The starting design is a nanobody directed at a dystroglycan-type cadherin-like domain-containing protein from Criblamydia sequanensis.

Target sequence: MTFPCPAPTSTPIPDLVLPSLGGDPYTYDVSSSFTSPCGQPITFSAVGLPPGSSINPATGLISGTANGSQIWNVTVTATTICGQTSQSFTMDFSSD

Starting nanobody: QVQLQESGGGLVQPGGSLRLSCAASGRTFSDDWASWFRQAPGKEREFVATANWNGERTFYADSVQGRFTVSRDNAKNTVYLQMNSLKPEDTAVYYCAILVLESDGKYRLYWGQGTQVTVSS

This is the structural model for those sequences.
């Protein structure tokens, strides 16, 4: 008998609002929005990140610099051997 | 209104230690991230360390891993950076920043004014 392993679960990722001053670094950990029900390791990926920003696939830490006065629509995907789930949020660099 | 004040900077010899403090006011923190950044003369401000409100998740820049420790005293709304084995390249203005989850459900970043750390013989 095999037991199904559920895909990761997620909660909404809060939107991020940063000053539009160029060159300021930032970090944002999104891993707390995702749970691996069977304890399997999560691999994180993201699309729509600001240029020069990246996500650490093992930790879910996003890092980069807050450049330009723009709103970025970001989708993060958490993947395990059991499946995947995604959450979208915004990085709003237009507030200053 | 969230306000941050750094303290504890100063002149120290190589190999020495300092503890920086960042006192926060304007709210009780529970779902935030406290971070330290630094800026050396002529360089961009760079990430040093960050911790979530309960300290379970911490991240450090490679250049300070093993030498610096971030911690928090939530009863005093204060975050600390313990800096050990200091080197001349650690010379910079150190800024505390707090990523605050506000009532509209969004994270916003607040900066302190900075405190100077100088490592020189």
């Amino acid at each position: 008998m095999t037991f199904p392993c559920p895909a990761p679960t997620s909660t909404p990722i809060p939107d991020l609002v940063l000053p539009s001053l160029g060159g300021d670094p930032y970090t944002y950990d999104v891993s707390s929005s995702f749970t691996s029900p069977c304890g399997q390791p999560i691999t994180f990926s993201a699309v729509g990140l600001p240029p020069g920003s990246s996500i650490n696939p093992a930790t879910g830490l996003i890092s980069g610099t807050a450049n330009g006065s723009q709103i970025w629509n970001v989708t993060v995907t958490a993947t395990t051997i059991c499946g995947q789930t995604s959450q979208s949020f915004t990085m709003d660099f237009s507030s200053d | 209104q969230v306000q941050l004040q750094e303290s504890g900077g100063g002149l120290v010899q190589p190999g020495g230690s300092l503890r920086l403090s960042c006192a926060a006011s304007g709210r009780t923190f529970s779902d935030d991230w406290a971070s330290w950044f630094r800026q050396a003369p002529g360089k961009e401000r760079e990430f040093v360390a960050t911790a979530n409100w309960n300290g379970e998740r911490t991240f450090y820049a490679d250049s300070v891993q093993g030498r610096f420790t971030v911690s928090r005293d939530n009863a005093k709304n204060t975050v600390y950076l313990q800096m050990n084995s200091l080197k001349p390249e650690d010379t910079a203005v150190y800024y505390c920043a707090i990523l605050v989850l506000e009532s509209d459900g969004k994270y916003r970043l607040y900066w302190g004014q900075g405190t100077q750390v100088t490592v020189s013989s």

All structures here are models, and computation, not experiment, decides whether a change strengthens, weakens or maintains binding. Numbering is sequential along each chain, not by an antibody scheme.

The nanobody lies across the target's strands. In its CDR3 loop, Tyr107 forms backbone hydrogen bonds with target Asp15 and Val17, while Leu99, Leu101 and Leu109 meet nearby nonpolar surface. Framework residues Phe37, Arg45 and Phe47 cover target Pro25 to Thr27. Trp33 in CDR1 and Arg57 and Phe59 in CDR2 gather around target Asp29. This is the first working design, the reference for each variant until another replaces it.

## Variant 1

Problem: Binder Leu101, in CDR3, rests against target Pro14. What does swapping Leu101 to Ile do?

Solution: The swap is computed to be unfavorable, and Leu101 stays. The variant cannot be placed reliably on the target, so any explanation is tentative, but isoleucine's branch near the backbone may fit poorly here.

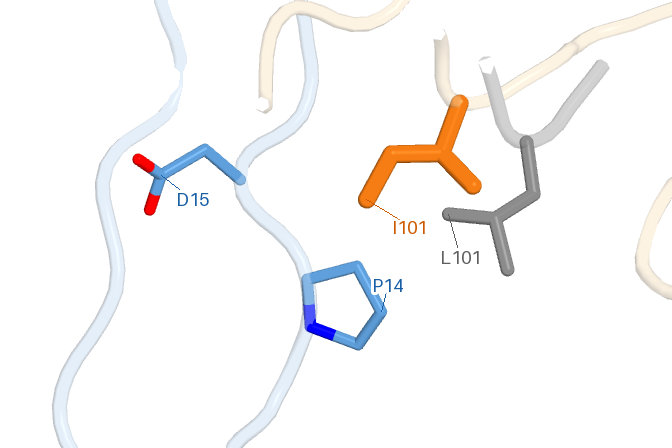
Leu101 to Ile, overlaid on the earlier design's pose near Pro14 and Asp15, with the old side chain gray, the new one orange and target residues blue. Dashes in these pictures mark polar contacts in a single prediction; a bond that most other predictions lack is treated as absent in the text.

## Variant 2

Problem: Binder Ser35, in CDR1, only grazes target Thr27. How does Ser35 to Asp fare?

Solution: It is computed to be strongly favorable and joins the working design. Asp35 also just grazes Thr27, so the contacts do not explain the gain, although a carboxylate is a plausible partner for a threonine hydroxyl.

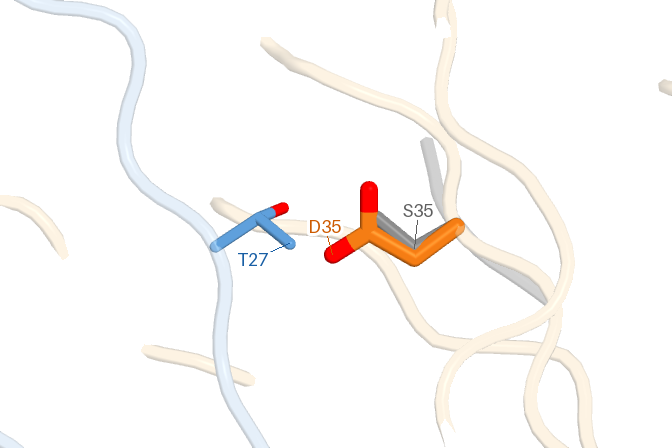
Ser35 to Asp beside target Thr27.

## Variant 3

Problem: In CDR3, Leu99 touches target Tyr28 and Leu109 touches target Leu18. What follows from Leu99 to Ile together with Leu109 to Gln?

Solution: The pair is computed to be favorable, and both are carried forward. Ile99 only brushes Leu16 and Thr27, while Gln109 keeps Leu18 and hydrogen bonds to the Pro25 backbone. Binder Trp33 and Asp35 now hydrogen bond to Thr27, Trp33 meets Tyr28, and Phe59 leaves Asp29. The added polar bonds may explain the gain, but neither swap can be credited alone.

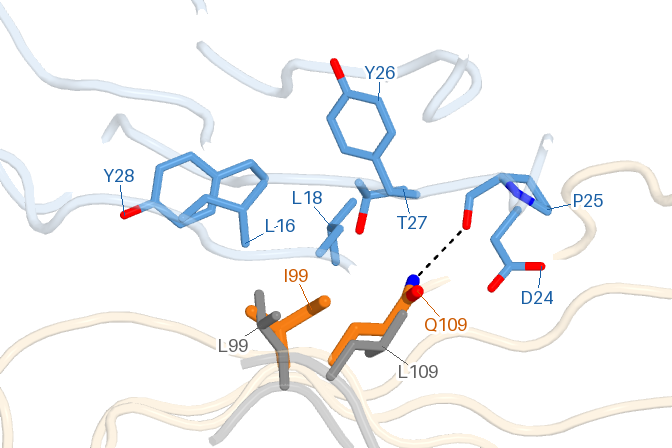
Leu99 to Ile and Leu109 to Gln near target Leu16, Leu18 and Asp24 to Tyr28.

## Variant 4

Problem: Besides its backbone bonds, CDR3's Tyr107 lies against target Pro14, Leu16 and Tyr28. What is the effect of Tyr107 to Ala?

Solution: The computed effect is unfavorable. Ala107 keeps the backbone bonds, Leu16 and Tyr28, but loses Pro14. Nearby, binder Lys106 gains a salt bridge to Asp15 and Arg108 leaves Val17. The aromatic ring probably fits this nonpolar patch in a way a methyl group cannot.

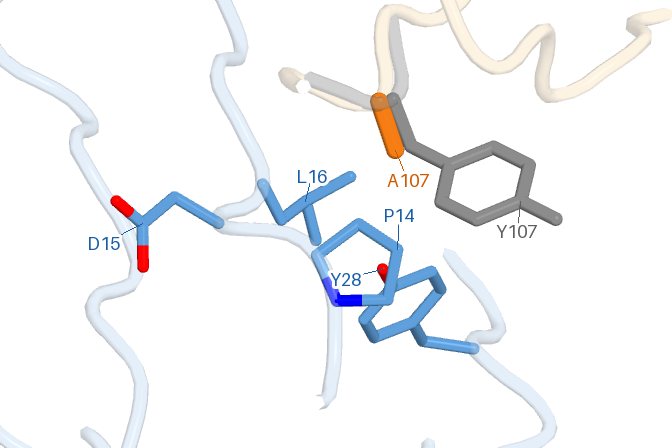
Tyr107 to Ala with target Pro14, Asp15, Leu16 and Tyr28.

## Variant 5

Problem: CDR3's Gln109 touches target Leu18 and hydrogen bonds to the Pro25 backbone. What happens with Gln109 to Leu, its starting residue?

Solution: Reverting is computed to be strongly unfavorable, and no trustworthy pose emerges. Leucine cannot form a side-chain hydrogen bond, which suggests that glutamine's amide matters in the working design.

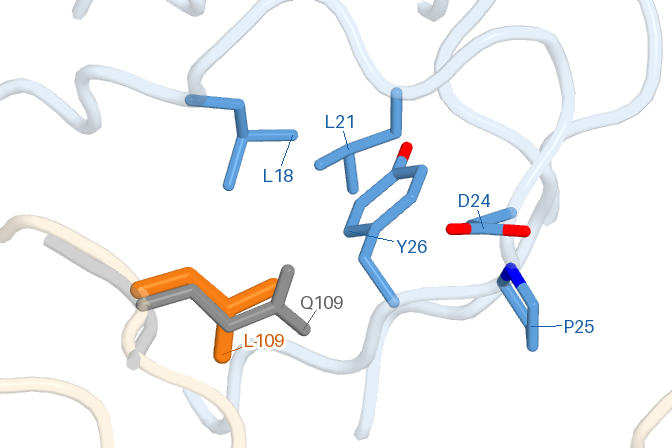
Gln109 to Leu near target Leu18, Leu21, Asp24, Pro25 and Tyr26.

## Variant 6

Problem: Binder Gly55, in CDR2, makes no lasting contact with the target. Does Gly55 to Lys make a difference?

Solution: This swap is computed to be favorable, and the working design takes on Lys55. The lysine has no consistent partner either, so contacts leave the gain unexplained. Long-range attraction to the acidic target is one possibility.

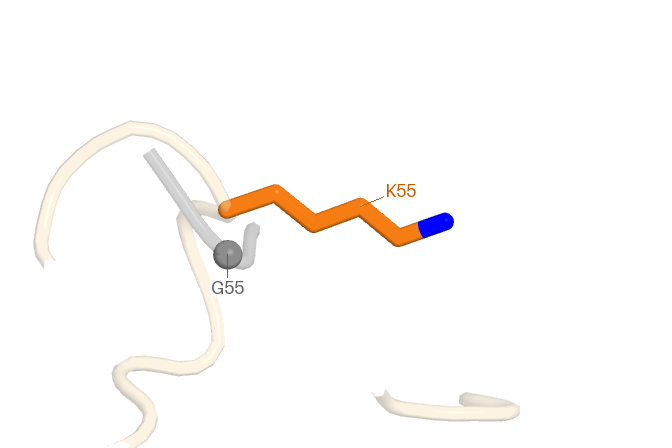
Gly55 to Lys, with no target residue close enough to draw.

## Variant 7

Problem: In CDR3, Leu101 meets target Pro14, and Tyr107 covers Pro14, Leu16 and Tyr28. How do Leu101 to Arg and Tyr107 to Met do together?

Solution: Together they are computed to be strongly unfavorable. Both new residues keep the old partners, while binder Ile99 gains Tyr28 and Lys106 loses Asp15. Flexible chains may suit this patch less well, but the blame cannot be divided from this variant.

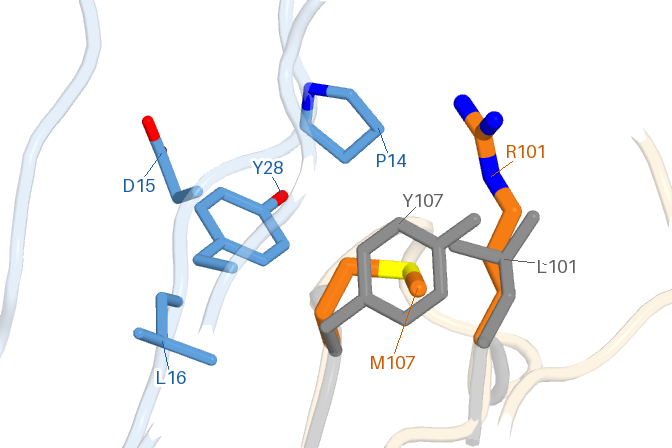
Leu101 to Arg and Tyr107 to Met by target Pro14, Asp15, Leu16 and Tyr28.

## Variant 8

Problem: Binder Tyr107 spans the target patch of Pro14, Leu16 and Tyr28. What does Tyr107 to Met do by itself?

Solution: Even alone, it is computed to be strongly unfavorable. Met107 retains those partners and the backbone bonds, but binder Trp33 loses its Thr27 bond and Tyr28 contact, and Asp35 sits less snugly against Thr27. With alanine also unfavorable, the rigid ring seems important, though the contacts at 107 do not explain why methionine costs more.

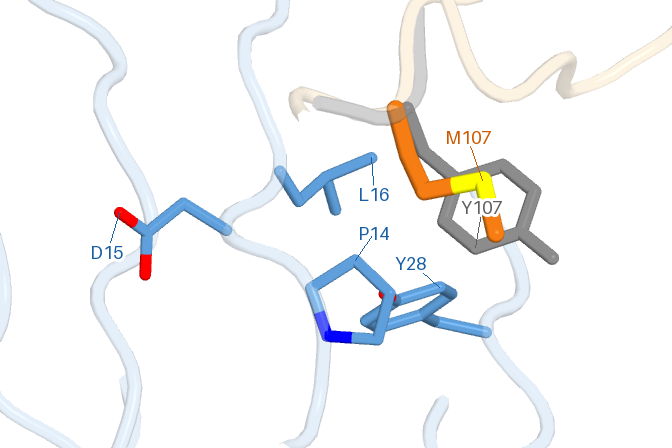
Tyr107 to Met facing target Pro14, Asp15, Leu16 and Tyr28.

## Variant 9

Problem: CDR2's Arg57 forms a salt bridge with target Asp29 and hydrogen bonds to Ser31 and the Thr59 backbone. Where does Arg57 to Gly lead?

Solution: The result is computed to be unfavorable. Gly57 has no stable target contact, and losing arginine's charge and hydrogen bond donors is the likely cause.

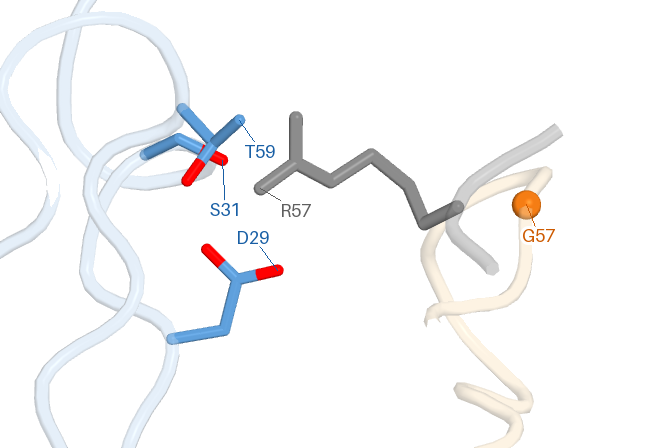
Arg57 to Gly opposite target Asp29, Ser31 and Thr59.

## Variant 10

Problem: In CDR3, Ile99 brushes target Thr27, and Tyr107 covers the patch around Leu16. What comes of Ile99 to Leu with Tyr107 to Met?

Solution: The combination is computed to be strongly unfavorable. Leu99 reaches Tyr28 and Met107 keeps tyrosine's partners. Binder Lys106 forms a salt bridge to Asp15, but Trp33 leaves Tyr28 and Asp35 loosens against Thr27. Methionine was costly alone and could account for the result.

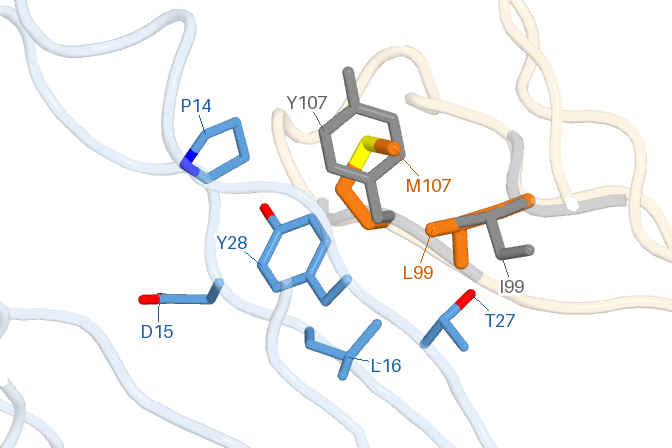
Ile99 to Leu and Tyr107 to Met near target Pro14 to Leu16, Thr27 and Tyr28.

## Variant 11

Problem: CDR1's Asp35 hydrogen bonds to target Thr27, and CDR3's Tyr107 lies over Pro14, Leu16 and Tyr28. How does Asp35 to Ser fare alongside Tyr107 to Met?

Solution: Again the computed outcome is strongly unfavorable. Met107 holds the same contacts, but Ser35 only skims Thr27, and binder Trp33 loses its bond there too. Both swaps may contribute, since each undoes a preference seen in a single swap.

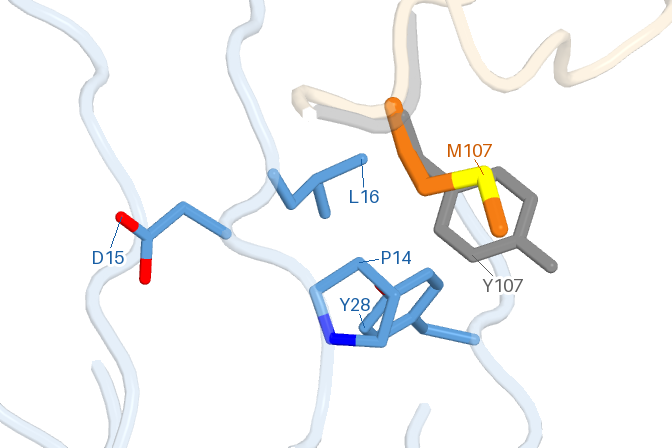
Tyr107 to Met with target Pro14, Asp15, Leu16 and Tyr28.

## Variant 12

Problem: CDR3's Gln109 sits against target Leu18 and bonds to the Pro25 backbone. What does Gln109 to Ile bring?

Solution: Isoleucine is computed to be strongly unfavorable. It touches Leu16, Leu18 and Tyr26 but forfeits the hydrogen bond. Taken with the leucine result, this suggests that nonpolar contact cannot replace the amide.

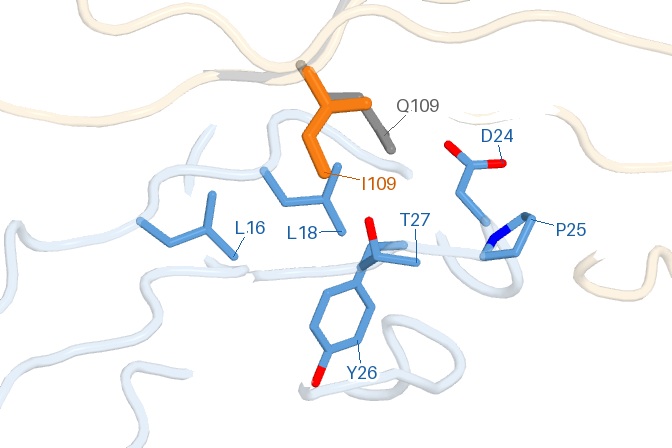
Gln109 to Ile among target Leu16, Leu18 and Asp24 to Thr27.

## Variant 13

Problem: Ile99, near the start of CDR3, lightly touches target Thr27. What is expected of Ile99 to Pro?

Solution: This change is computed to be strongly unfavorable. Pro99 makes no regular target contact, binder Gln109 loses its Pro25 bond, and Trp111 leaves Asp24. Proline restricts the backbone and lacks an amide hydrogen, so it may distort the base of the loop.

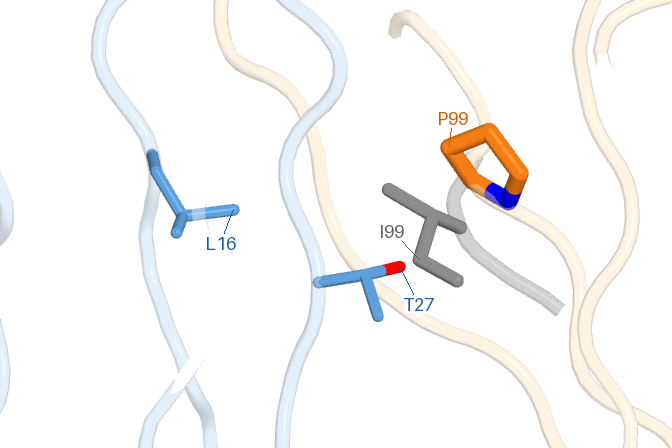
Ile99 to Pro near target Leu16 and Thr27.

## Variant 14

Problem: CDR1's Asp35 bonds to target Thr27, and CDR3's Leu101 touches Pro14. What results from Asp35 to Ser plus Leu101 to Arg?

Solution: These swaps are computed to be strongly unfavorable. Arg101 still meets Pro14, but Ser35 makes no bond to Thr27. Binder Trp33 loses its Thr27 bond and Tyr28 contact, and Arg57 loses its Thr59 bond. A weakened polar network is a plausible cause, though arginine's share is unknown.

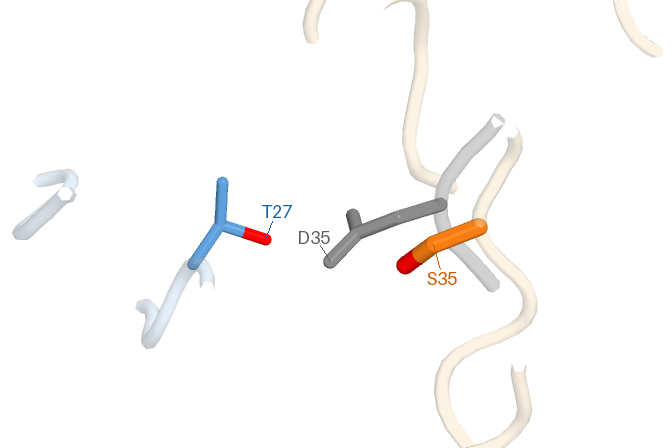
Asp35 to Ser beside target Thr27.

## Variant 15

Problem: CDR3's Gly105 makes glancing contact with target Pro14 and Asp15. How does Gly105 to Trp turn out?

Solution: It is computed to be unfavorable. Trp105 lies along Pro12, Ile13 and Pro14, while binder Arg108 loses Val17. The added surface evidently does not pay, perhaps because the loop needs glycine's backbone freedom.

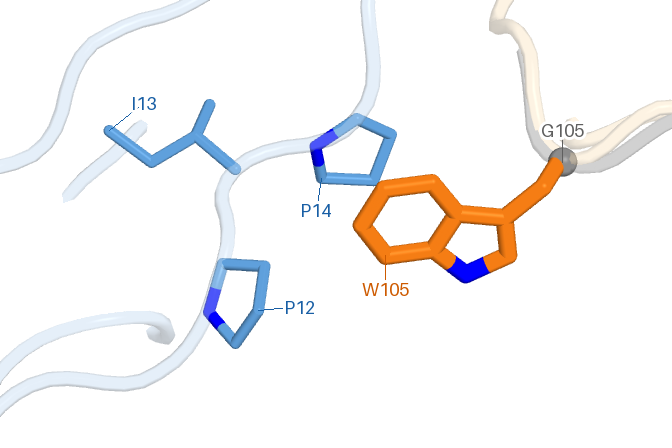
Gly105 to Trp along target Pro12, Ile13 and Pro14.

## Variant 16

Problem: In CDR3, Leu101 meets target Pro14, while Ser103 has no regular target partner. What do Leu101 to Arg and Ser103 to Ala do?

Solution: The pairing is computed to be strongly unfavorable. Arg101 keeps Pro14 and Ala103 stays clear of the target. Binder Trp33 loses its Thr27 bond, and Trp111 leaves Asp24. Contacts at the swapped positions do not explain the drop, and neither swap is isolated.

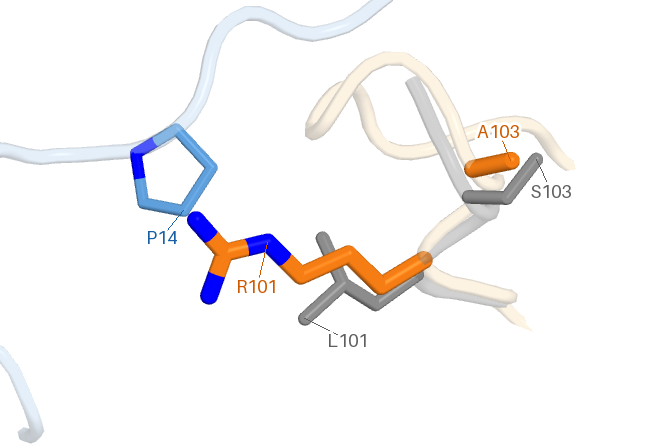
Leu101 to Arg and Ser103 to Ala near target Pro14.

## Variant 17

Problem: In CDR3, Ile99 grazes target Thr27 and Leu101 rests against Pro14. What is the outcome of Ile99 to Leu with Leu101 to Arg?

Solution: This variant is computed to be unfavorable. Leu99 reaches Leu16 and Tyr28, and Arg101 keeps Pro14, but binder Trp33 loses its Thr27 bond. Every variant with Arg101 falls short, hinting that charge suits this spot poorly, although arginine is never tried alone.

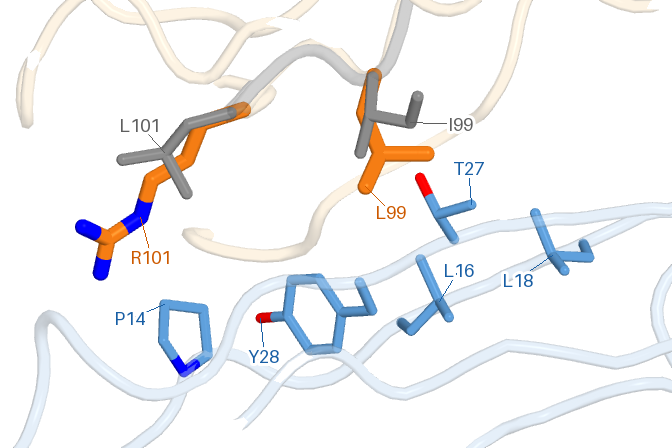
Ile99 to Leu and Leu101 to Arg near target Pro14, Leu16, Leu18, Thr27 and Tyr28.

## What the target wants

The best design overall is variant 6, carrying Asp35, Lys55, Ile99 and Gln109. Its modelled interface is confident, and it is predicted to bind far better than the start.

Final nanobody: QVQLQESGGGLVQPGGSLRLSCAASGRTFSDDWADWFRQAPGKEREFVATANWNKERTFYADSVQGRFTVSRDNAKNTVYLQMNSLKPEDTAVYYCAIIVLESDGKYRQYWGQGTQVTVSS

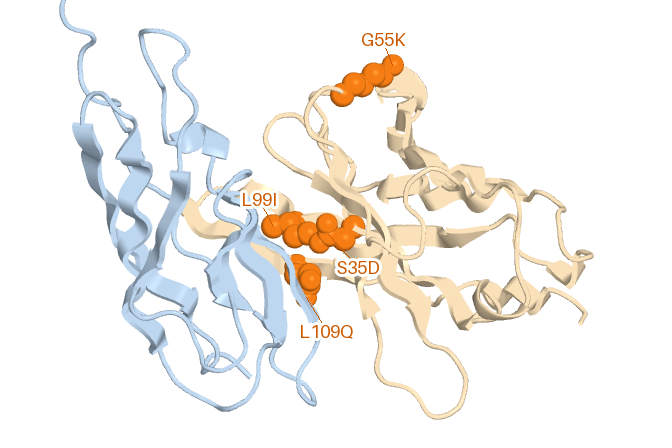
The final complex, with the target pale blue, the binder pale orange and the side chains that differ from the start as orange spheres.

The predictions favor well-placed polar groups along the target's Pro25 to Asp29 stretch: binder Gln109 for the Pro25 backbone, Asp35 with Trp33 for Thr27, and Arg57 for Asp29. Over target Pro14, Leu16 and Tyr28, they favor an aromatic Tyr107, its backbone paired with Asp15 and Val17, and Leu101 alongside. Lys55 helps without a steady contact. The framework contacts from Phe37, Arg45, Phe47 and Trp111 also support the modelled interface but are never varied.

The predictions argue against alanine or methionine at binder position 107, leucine or isoleucine at 109, proline at 99, glycine at 57, tryptophan at 105, and isoleucine or possibly arginine at 101. Added nonpolar contact is no guarantee of a predicted gain, especially when it costs a hydrogen bond.